The target is protein ApaG from Alphaproteobacteria.

Target sequence: MYSQTTRDIEVTVKPFYLDDQSSPGDNHFVWAYRVRIVNKGSRTVQLLRRHWVITDAIGRVQEVKGPGVVGEQPVLRPGDAYEYTSGTPLPTPSGIMVGTYEMEDEDGSAFDIAIPAFSLDSPHEKPRLN

Starting antibody Fv, with each chain numbered sequentially: VH: QVQLQESGPGLVKPSETLSLTCTVSGFSLFNNELHWVRQAPGKGLEWLGVILDRINTFYNTPFTSRLTISVDTSKNQFSLKLSSVTAADTAVYYCARMQDDDLSHWGQGTLVTVSS VL: EIVLTQSPDFQSVTPKEKVTITCRASQSVSKYLHWYQQKPDQSPKLLIKHASTLESGIPSRFSGSGSGTDFTLTINSLEAEDAATYYCQQHYKARRTFGQGTKLEIK

This is the structural model for those sequences.
């Protein structure tokens, strides 16, 4: 469980390796990740855009940007929570994800909130020889 | 490198289901927005909907009861089904891809005529 | 729904002239507006992203400006190959919308 708070908005991420959707012999490893966003502040905000940076075990980087999450741009009143699940493949048995959400406050001002960096781990990581 | 190609029947009878397939290459169906857009003859572009990450769909409001977008990852395809069609659904249908908010790749389009 | 209204609907233009096309949004879309070019019997082609950023491979005679509700596409020295229909499209909301289009023809 990974968590980070920005401007009283808490983002929590829990990744899961999906063994049944992965094909290690073909260098295809799939994770789901569940995200929970909680507005602990006193102002209403709306999630506008997502930006993910995904790095595989050999340092190759992919970025994903766009409006909303899973087709939604949730409005979060004080105390509201929003939860969604999405997925990503990697060509390696491990990697790292990190990102930001762009939010809009009641005044129409945009600001970013951090998504905590989290590892994508699998049982197929090779042991080190030492 | 990135390519999208629409396919399906060019003629559909009223009240039937319009079914189209977009075959893709040069990119993963994960982490991409896959869109359907149409254009009636002599008219402008109309956004129909999107599928994200193979499973998450979002449809334009007039189409929510009739439109289904789905993905077949084993064939590198995503599909459109539009039920209960009328002559108003006659259009060129485009599939399109957006990744990183900054790129847009379109298929060549396929004309579908709804006529008895 | 965010409505995008383009002006003009149609314009007959002479090569080498400066052409200006406007797009007005019914509510603010910040900078999240794209411009597309569609030539006859072709699919749309992305020209300008995020109001003002020129897409790779697009000639420098094309430029975009604006934010909020008012946007402009400019072609500084029109060439014959620029005869096309131009569309603005907002991506501020997950539900995308297009302007009605502006058709440019060569005199």
């Amino acid at each position: 469980m990974y968590s980070q708070t920005t401007r009283d908005i808490e983002v929590t991420v829990k990744p899961f390796y999906l063994d049944d959707q992965s094909s290690p012999g073909d260098n295809h490893f799939v994770w789901a990740y569940r995200v929970r966003i909680v507005n602990k502040g006193s102002r209403t905000v709306q999630l506008l855009r997502r930006h993910w940076v995904i790095t595989d075990a050999i340092g190759r980087v992919q970025e994903v940007k766009g409006p909303g999450v899973v087709g939604e741009q949730p409005v979060l009143r004080p105390g509201d929570a929003y939860e969604y699940t999405s997925g990503t493949p990697l060509p390696t048995p491990s990697g790292i994800m990190v990102g930001t959400y762009e939010m809009e406050d009641e005044d129409g001002s945009a600001f970013d909130i951090a998504i905590p960096a989290f590892s994508l781990d699998s049982p197929h990581e090779k042991p080190r020889l030492n | 490198q990135v390519q999208l190609q629409e396919s399906g029947p060019g003629l559909v009878k009223p009240s039937e289901t319009l079914s189209l397939t977009c075959t893709v290459s040069g990119f993963s169906l994960f982490n991409n927005e896959l869109h359907w857009v149409r254009q009636a003859p002599g008219k402008g572009l109309e956004w129909l909907g999107v599928i994200l990450d193979r499973i998450n769909t979002f449809y334009n409001t007039p189409f929510t009861s009739r439109l289904t977008i789905s993905v077949d990852t084993s064939k590198n395809q995503f599909s459109l089904k539009l039920s209960s069609v009328t002559a108003a659904d006659t259009a060129v249908y485009y599939c399109a891809r957006m990744q990183d908010d900054d790129l847009s790749h379109w298929g060549q389009g396929t004309l579908v005529t709804v006529s008895s | 729904e965010i409505v995008l209204t383009q002006s003009p609907d149609f314009q007959s233009v002479t090569p080498k002239e400066k052409v200006t096309i406007t797009c007005r949004a019914s509510q603010s879309v910040s900078k999240y507006l794209h411009w597309y070019q569609q030539k006859p019997d072709q699919s749309p082609k992305l020209l300008i992203k995020h109001a003002s950023t020129l897409e790779s491979g697009i000639p420098s005679r094309f430029s975009g400006s604006g934010s909020g509700t008012d946007f402009t596409l400019t072609i500084n020295s029109l060439e014959a190959e620029d005869a096309a229909t131009y569309y603005c499209q907002q991506h501020y909301k997950a539900r995308r919308t297009f302007g009605q289009g502006t058709k440019l023809e060569i005199k």

All structures and binding effects described here come from computation, not measurement.

## Candidate 1: L:Y32D

L:Y32 rests against the target's R49 and hydrogen-bonds to E102 (L: and H: mark the antibody's light and heavy chains; target residues have no prefix). Versus the starting design, the L:Y32D variant is probably a much weaker binder.

No reliable bound structure emerges. Aspartate removes the ring that lay against R49 and puts a negative charge near E102, and either could be costly.

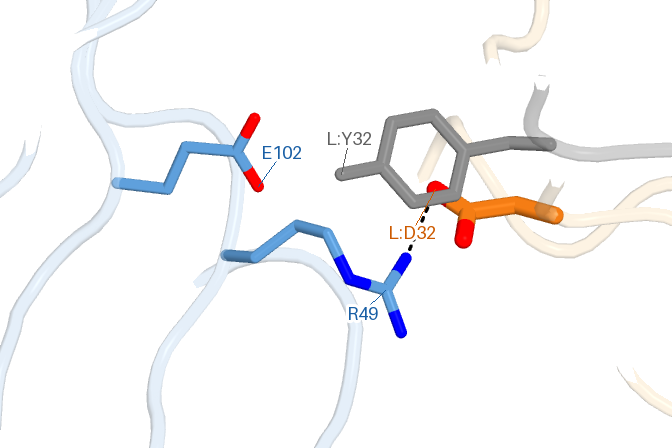
L:Y32D beside R49 and E102, with the old side chain gray, the new one orange and target residues blue. The close-ups each come from a single predicted structure, whose polar contacts are dashed; a bond that most other predictions lack is treated as absent in the text.

## Candidate 2: H:D101E

H:D101, in CDR-H3, forms a salt bridge with R49 and leans on K65. Lengthening it to glutamate has no expected effect on affinity.

Both contacts survive, suggesting that charge matters more here than exact reach. The starting design stays.

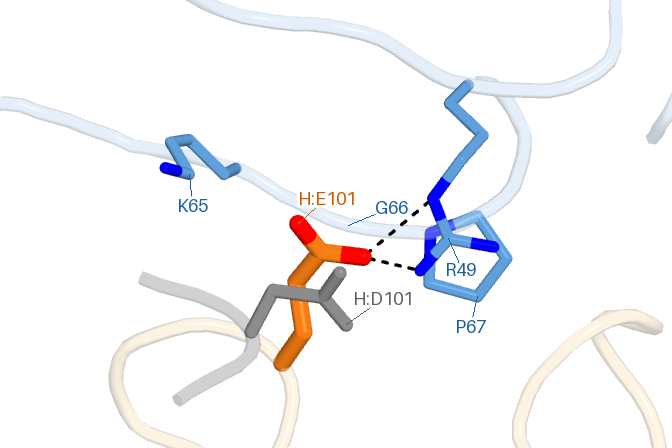
H:D101E with R49, K65, G66 and P67.

## Candidate 3: H:N56Q

H:N56, in CDR-H2, sits against V70. The predicted outcome for H:N56Q, compared with the starting design, is a wash.

The longer amide still meets V70, and H:Q99 gains hydrogen bonds to the backbone of E63 and K65. These bring no evident benefit, so asparagine stays.

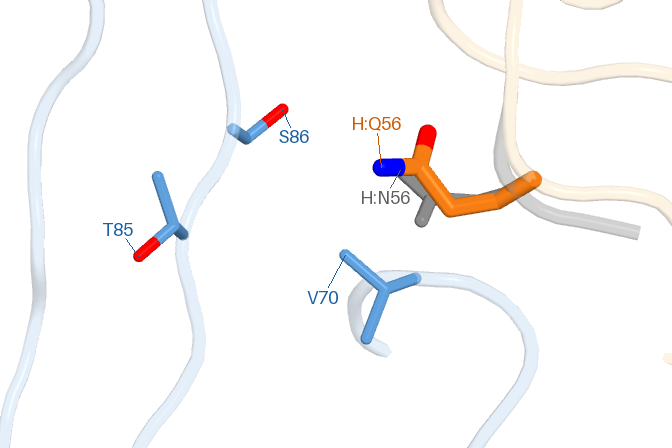
H:N56Q with V70, T85 and S86.

## Candidate 4: H:I55L

H:I55, in CDR-H2, makes no consistent contact with ApaG. With leucine there, predicted affinity improves over the start, making this the best design so far.

H:L55 settles against S86 and G87, and H:L52 picks up V70, although H:F30 loses V30 and H:R54 loses its hydrogen bond to Q21. Leucine branches farther from the backbone than isoleucine, which may help it reach the strand surface left open by small serine and glycine residues.

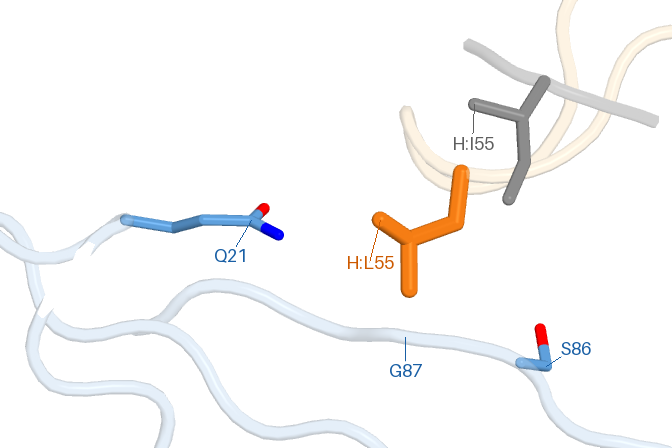
H:I55L with Q21, S86 and G87.

## Candidate 5: H:R54N + L:Y32D

H:R54 now only grazes H28, V30 and P89, while L:Y32 still engages R49 and E102. Versus the best design so far, this double variant is predicted to bind far more weakly.

It cannot be placed reliably on the target. L:Y32D was very damaging alone and could explain the result, leaving the effect of H:R54N unknown.

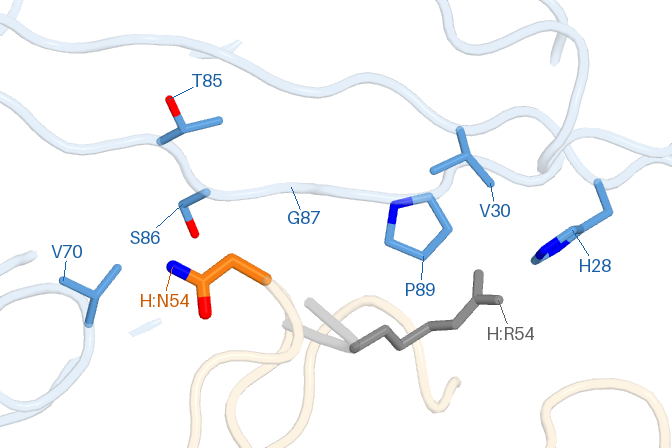
H:R54N laid onto the earlier design's pose, near H28, V30, G87 and P89.

## Candidate 6: H:R54I

Here isoleucine replaces that same CDR-H2 arginine, with its glancing contacts to H28, V30 and P89. The expected effect on affinity is beneficial, and the substitution is kept.

H:I54 nestles against V30, G87, T88 and P89. This largely nonpolar patch probably suits a compact hydrocarbon better than a long, flexible, charged side chain.

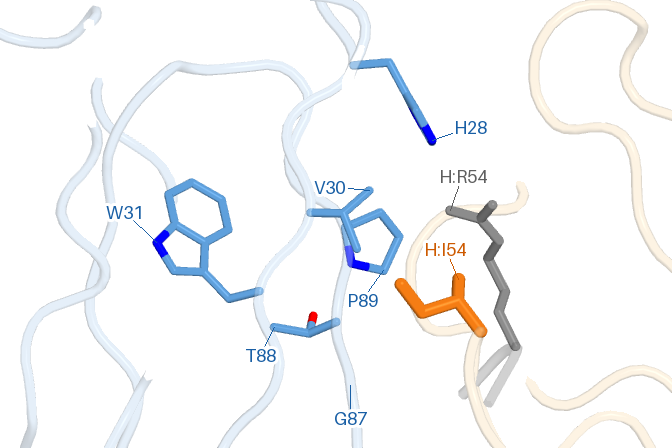
H:R54I with V30, G87, T88 and P89.

## Candidate 7: H:I54L + L:R96G

H:I54 covers V30, G87, T88 and P89, and L:R96 in CDR-L3 lies against P67. The computed outcome for this pair, relative to the best design so far, is a loss.

Leucine retains only V30 and P89, glycine makes no lasting contact, and L:Y32 loses its hydrogen bond to E102, though H:N31 gains contact with V64. Both substitutions thin the packing, so either may be responsible.

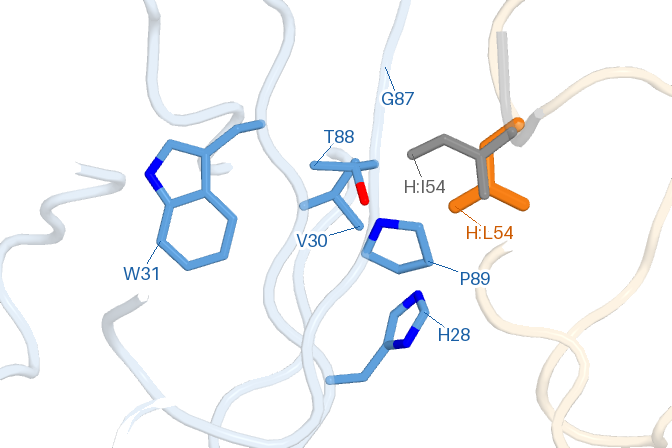
H:I54L with V30, G87, T88 and P89.

## Candidate 8: L:K93R

L:K93, in CDR-L3, just brushes P67 and Q73. With arginine, predicted affinity shows no real departure from the best design so far.

Arginine keeps the positive charge and hydrogen-bonds to Q73, but that bond may merely replace one with water. Lysine stays.

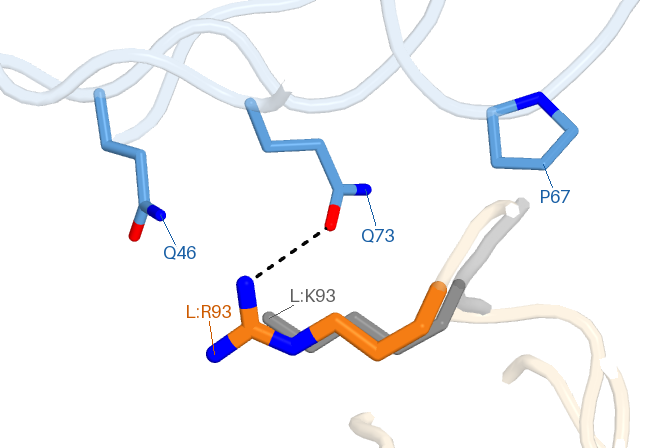
L:K93R with Q46, P67 and Q73.

## Candidate 9: L:H91D

L:H91, also in CDR-L3, hydrogen-bonds to R49 through its backbone. Versus the best design so far, L:H91D is predicted to be the stronger binder, and it carries forward.

Aspartate preserves the backbone bond and adds a salt bridge to R49. That arginine already pairs with H:D101, but its broad, positively charged tip can apparently accommodate another acid.

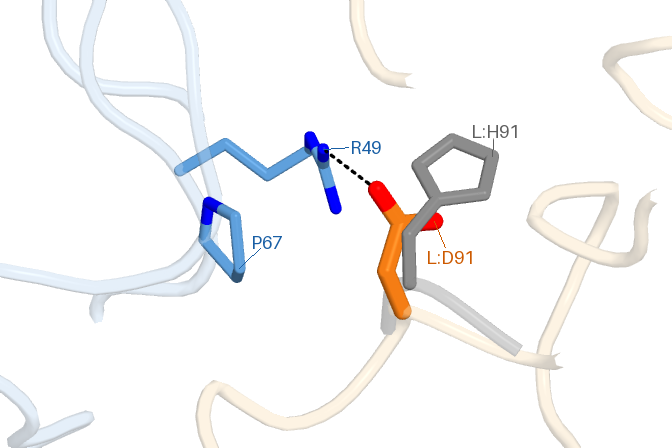
L:H91D with R49 and P67.

## Candidate 10: L:K93R + L:A94V

L:K93 skims P67 and Q73, and its neighbor L:A94 touches G71. Changing them together is expected to leave affinity about the same.

Arginine again bonds to Q73, while the bulkier valine spans P67, G71 and Q73. The broader contact brings no apparent advantage, and neither substitution is kept.

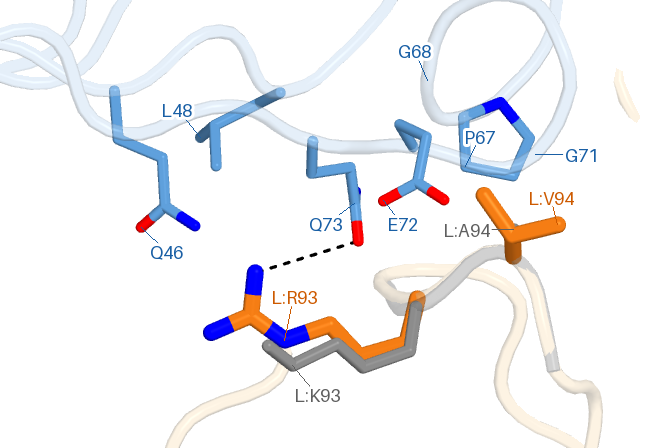
L:K93R + L:A94V with P67, G71 and Q73.

## Candidate 11: L:A94V

Now valine alone replaces the alanine against G71. Compared with the best design so far, the modelled binding outcome is a loss.

Valine again reaches P67, G71 and Q73, and H:N31 gains packing against Q62, but H:I54 loses T88 and H:L55 loses A32. The extra bulk may nudge CDR-H2 out of position. L:K93R seems to offset the cost in the paired variant, perhaps through its bond to Q73.

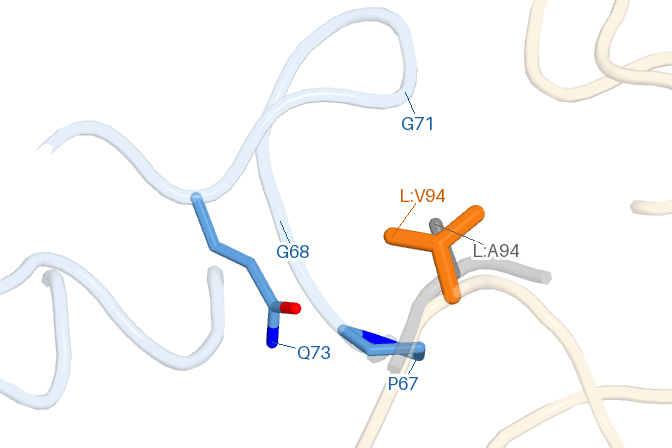
L:A94V with P67, G68, G71 and Q73.

## Candidate 12: H:N31D

H:N31, in CDR-H1, touches the target's I54 and hydrogen-bonds to Q62 and T88. With aspartate, computed affinity stays level with the best design so far.

H:D31 engages only Q62, while H:D53 loses packing against G87 and H:I54 loses P89. The contacts don't explain why this is tolerated. Asparagine is retained.

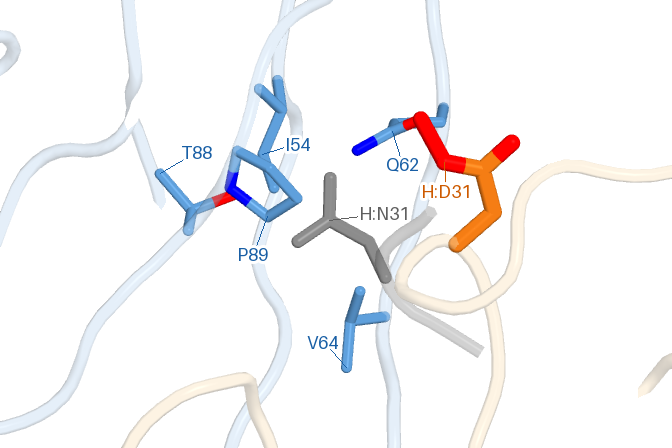
H:N31D with the target's I54, Q62 and T88.

## Candidate 13: H:F30Y + L:Y92D

H:F30, in CDR-H1, lies across H28, P89, L90 and P91, with its backbone bonded to Q62. L:Y92, in CDR-L3, touches L48 and bonds to Q73 through its backbone. Versus the best design so far, the double variant is predicted to bind more strongly, and both substitutions are kept.

H:Y30 preserves the old contacts and adds a hydrogen bond to H28, while H:N31 gains packing against Q62. L:D92 gives up L48 but holds Q73. The new hydroxyl could help, as could more negative charge in the loop facing R49, but neither substitution is tested alone.

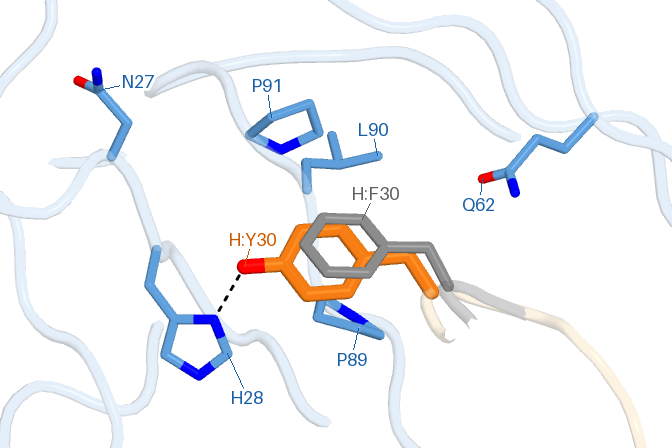
H:F30Y with H28, Q62, P89, L90 and P91.

## Candidate 14: H:F58D

The ring of H:F58, in CDR-H2, covers G71. The predicted effect of swapping it for aspartate is detrimental.

Aspartate hardly reaches G71, and H:Y30 loses its hydrogen bonds to H28 and Q62, though H:D100 gains a backbone bond with K65. Glycine leaves its backbone exposed, which probably suits a flat ring better than a short acid.

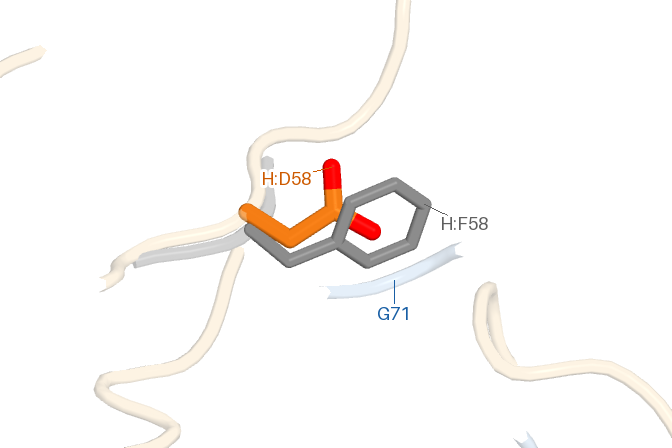
H:F58D with G71.

## Candidate 15: H:E33D

H:E33, in CDR-H1, forms a salt bridge with R50. Set against the best design so far, the computed outcome of shortening it to aspartate is a large loss.

The bridge persists, but H:Y30 loses L90, P91 and its backbone bond to Q62. Plausibly, the shorter acid reaches R50 only by pulling the loop away from its other partners.

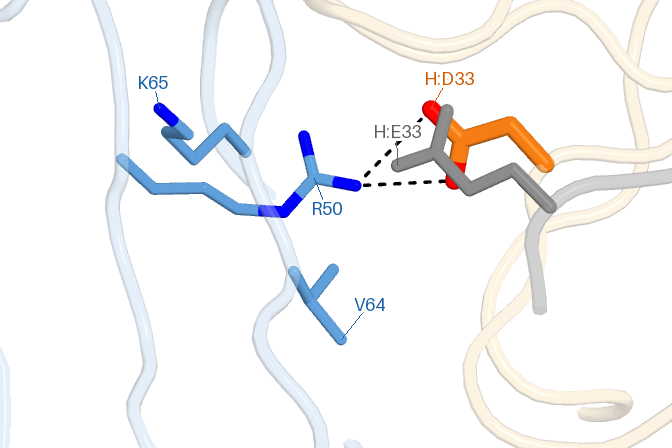
H:E33D with R50, V64 and K65.

## Candidate 16: H:D53Y + L:D91L

H:D53, in CDR-H2, fits against S86 and G87, hydrogen-bonding to the serine and to the glycine backbone. L:D91 holds R49 by a salt bridge and a backbone bond. With both replaced, predicted affinity declines steeply from the best design so far.

There is no dependable model of this complex. Tyrosine may crowd a snug polar site, and leucine cannot form a salt bridge, but their effects can't be separated.

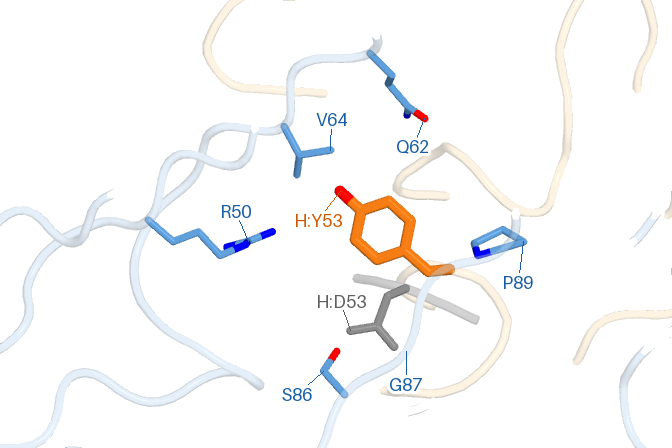
H:D53Y with R50, S86, G87 and P89.

## Candidate 17: H:D101W

Tryptophan replaces the CDR-H3 aspartate that pairs with R49 and touches K65. Versus the best design so far, H:D101W is expected to be a far weaker binder.

No convincing binding arrangement is found. Since glutamate was tolerated earlier, the likely problem is lost charge, a bulky ring beside these basic residues, or both.

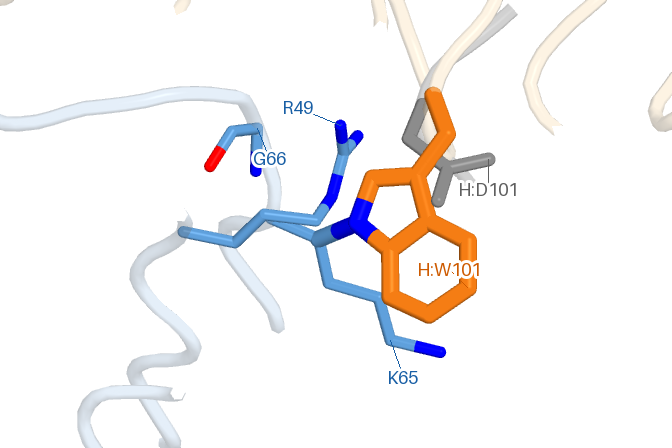
H:D101W with R49, K65 and G66.

## The final design

The overall best is candidate 13, which carries H:F30Y + H:R54I + H:I55L + L:H91D + L:Y92D. Its interface is confidently modelled, and it is predicted to bind far better than the start.

Final sequence: VH: QVQLQESGPGLVKPSETLSLTCTVSGFSLYNNELHWVRQAPGKGLEWLGVILDILNTFYNTPFTSRLTISVDTSKNQFSLKLSSVTAADTAVYYCARMQDDDLSHWGQGTLVTVSS VL: EIVLTQSPDFQSVTPKEKVTITCRASQSVSKYLHWYQQKPDQSPKLLIKHASTLESGIPSRFSGSGSGTDFTLTINSLEAEDAATYYCQQDDKARRTFGQGTKLEIK

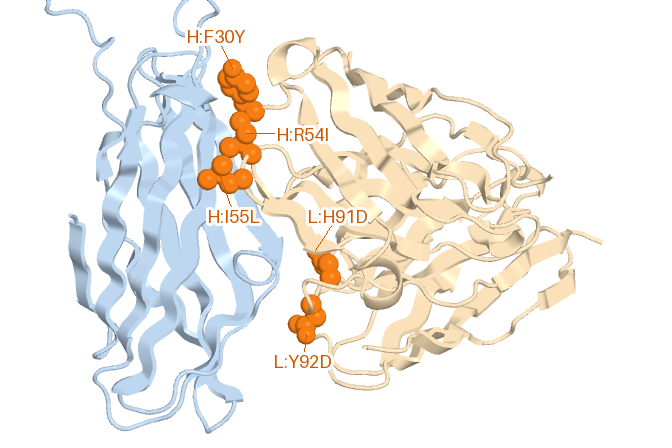
The final complex, with ApaG pale blue, the antibody pale orange and side chains that differ from the start as orange spheres.

## What ApaG wants from a binder

The predictions favor acids facing the target's arginines: L:D91 and either aspartate or glutamate at H:101 for R49, and the longer glutamate at H:33 for R50. Along S86 to P89 and nearby V30 and A32, they favor branched nonpolar side chains, H:I54 and H:L55, beside the small, hydrogen-bonding H:D53.

Aromatic rings supply further packing, with L:Y32 against R49, H:F58 over G71, and H:Y30 across H28 and P89 to P91. That last tyrosine is supported only in combination with L:D92.

The predictions argue against trading the rings at L:32 or H:58 for aspartate, shortening H:E33, replacing interface acids with bulky uncharged residues, or enlarging L:A94 to valine on its own. A new contact seems worthwhile only when it outweighs what it disturbs elsewhere.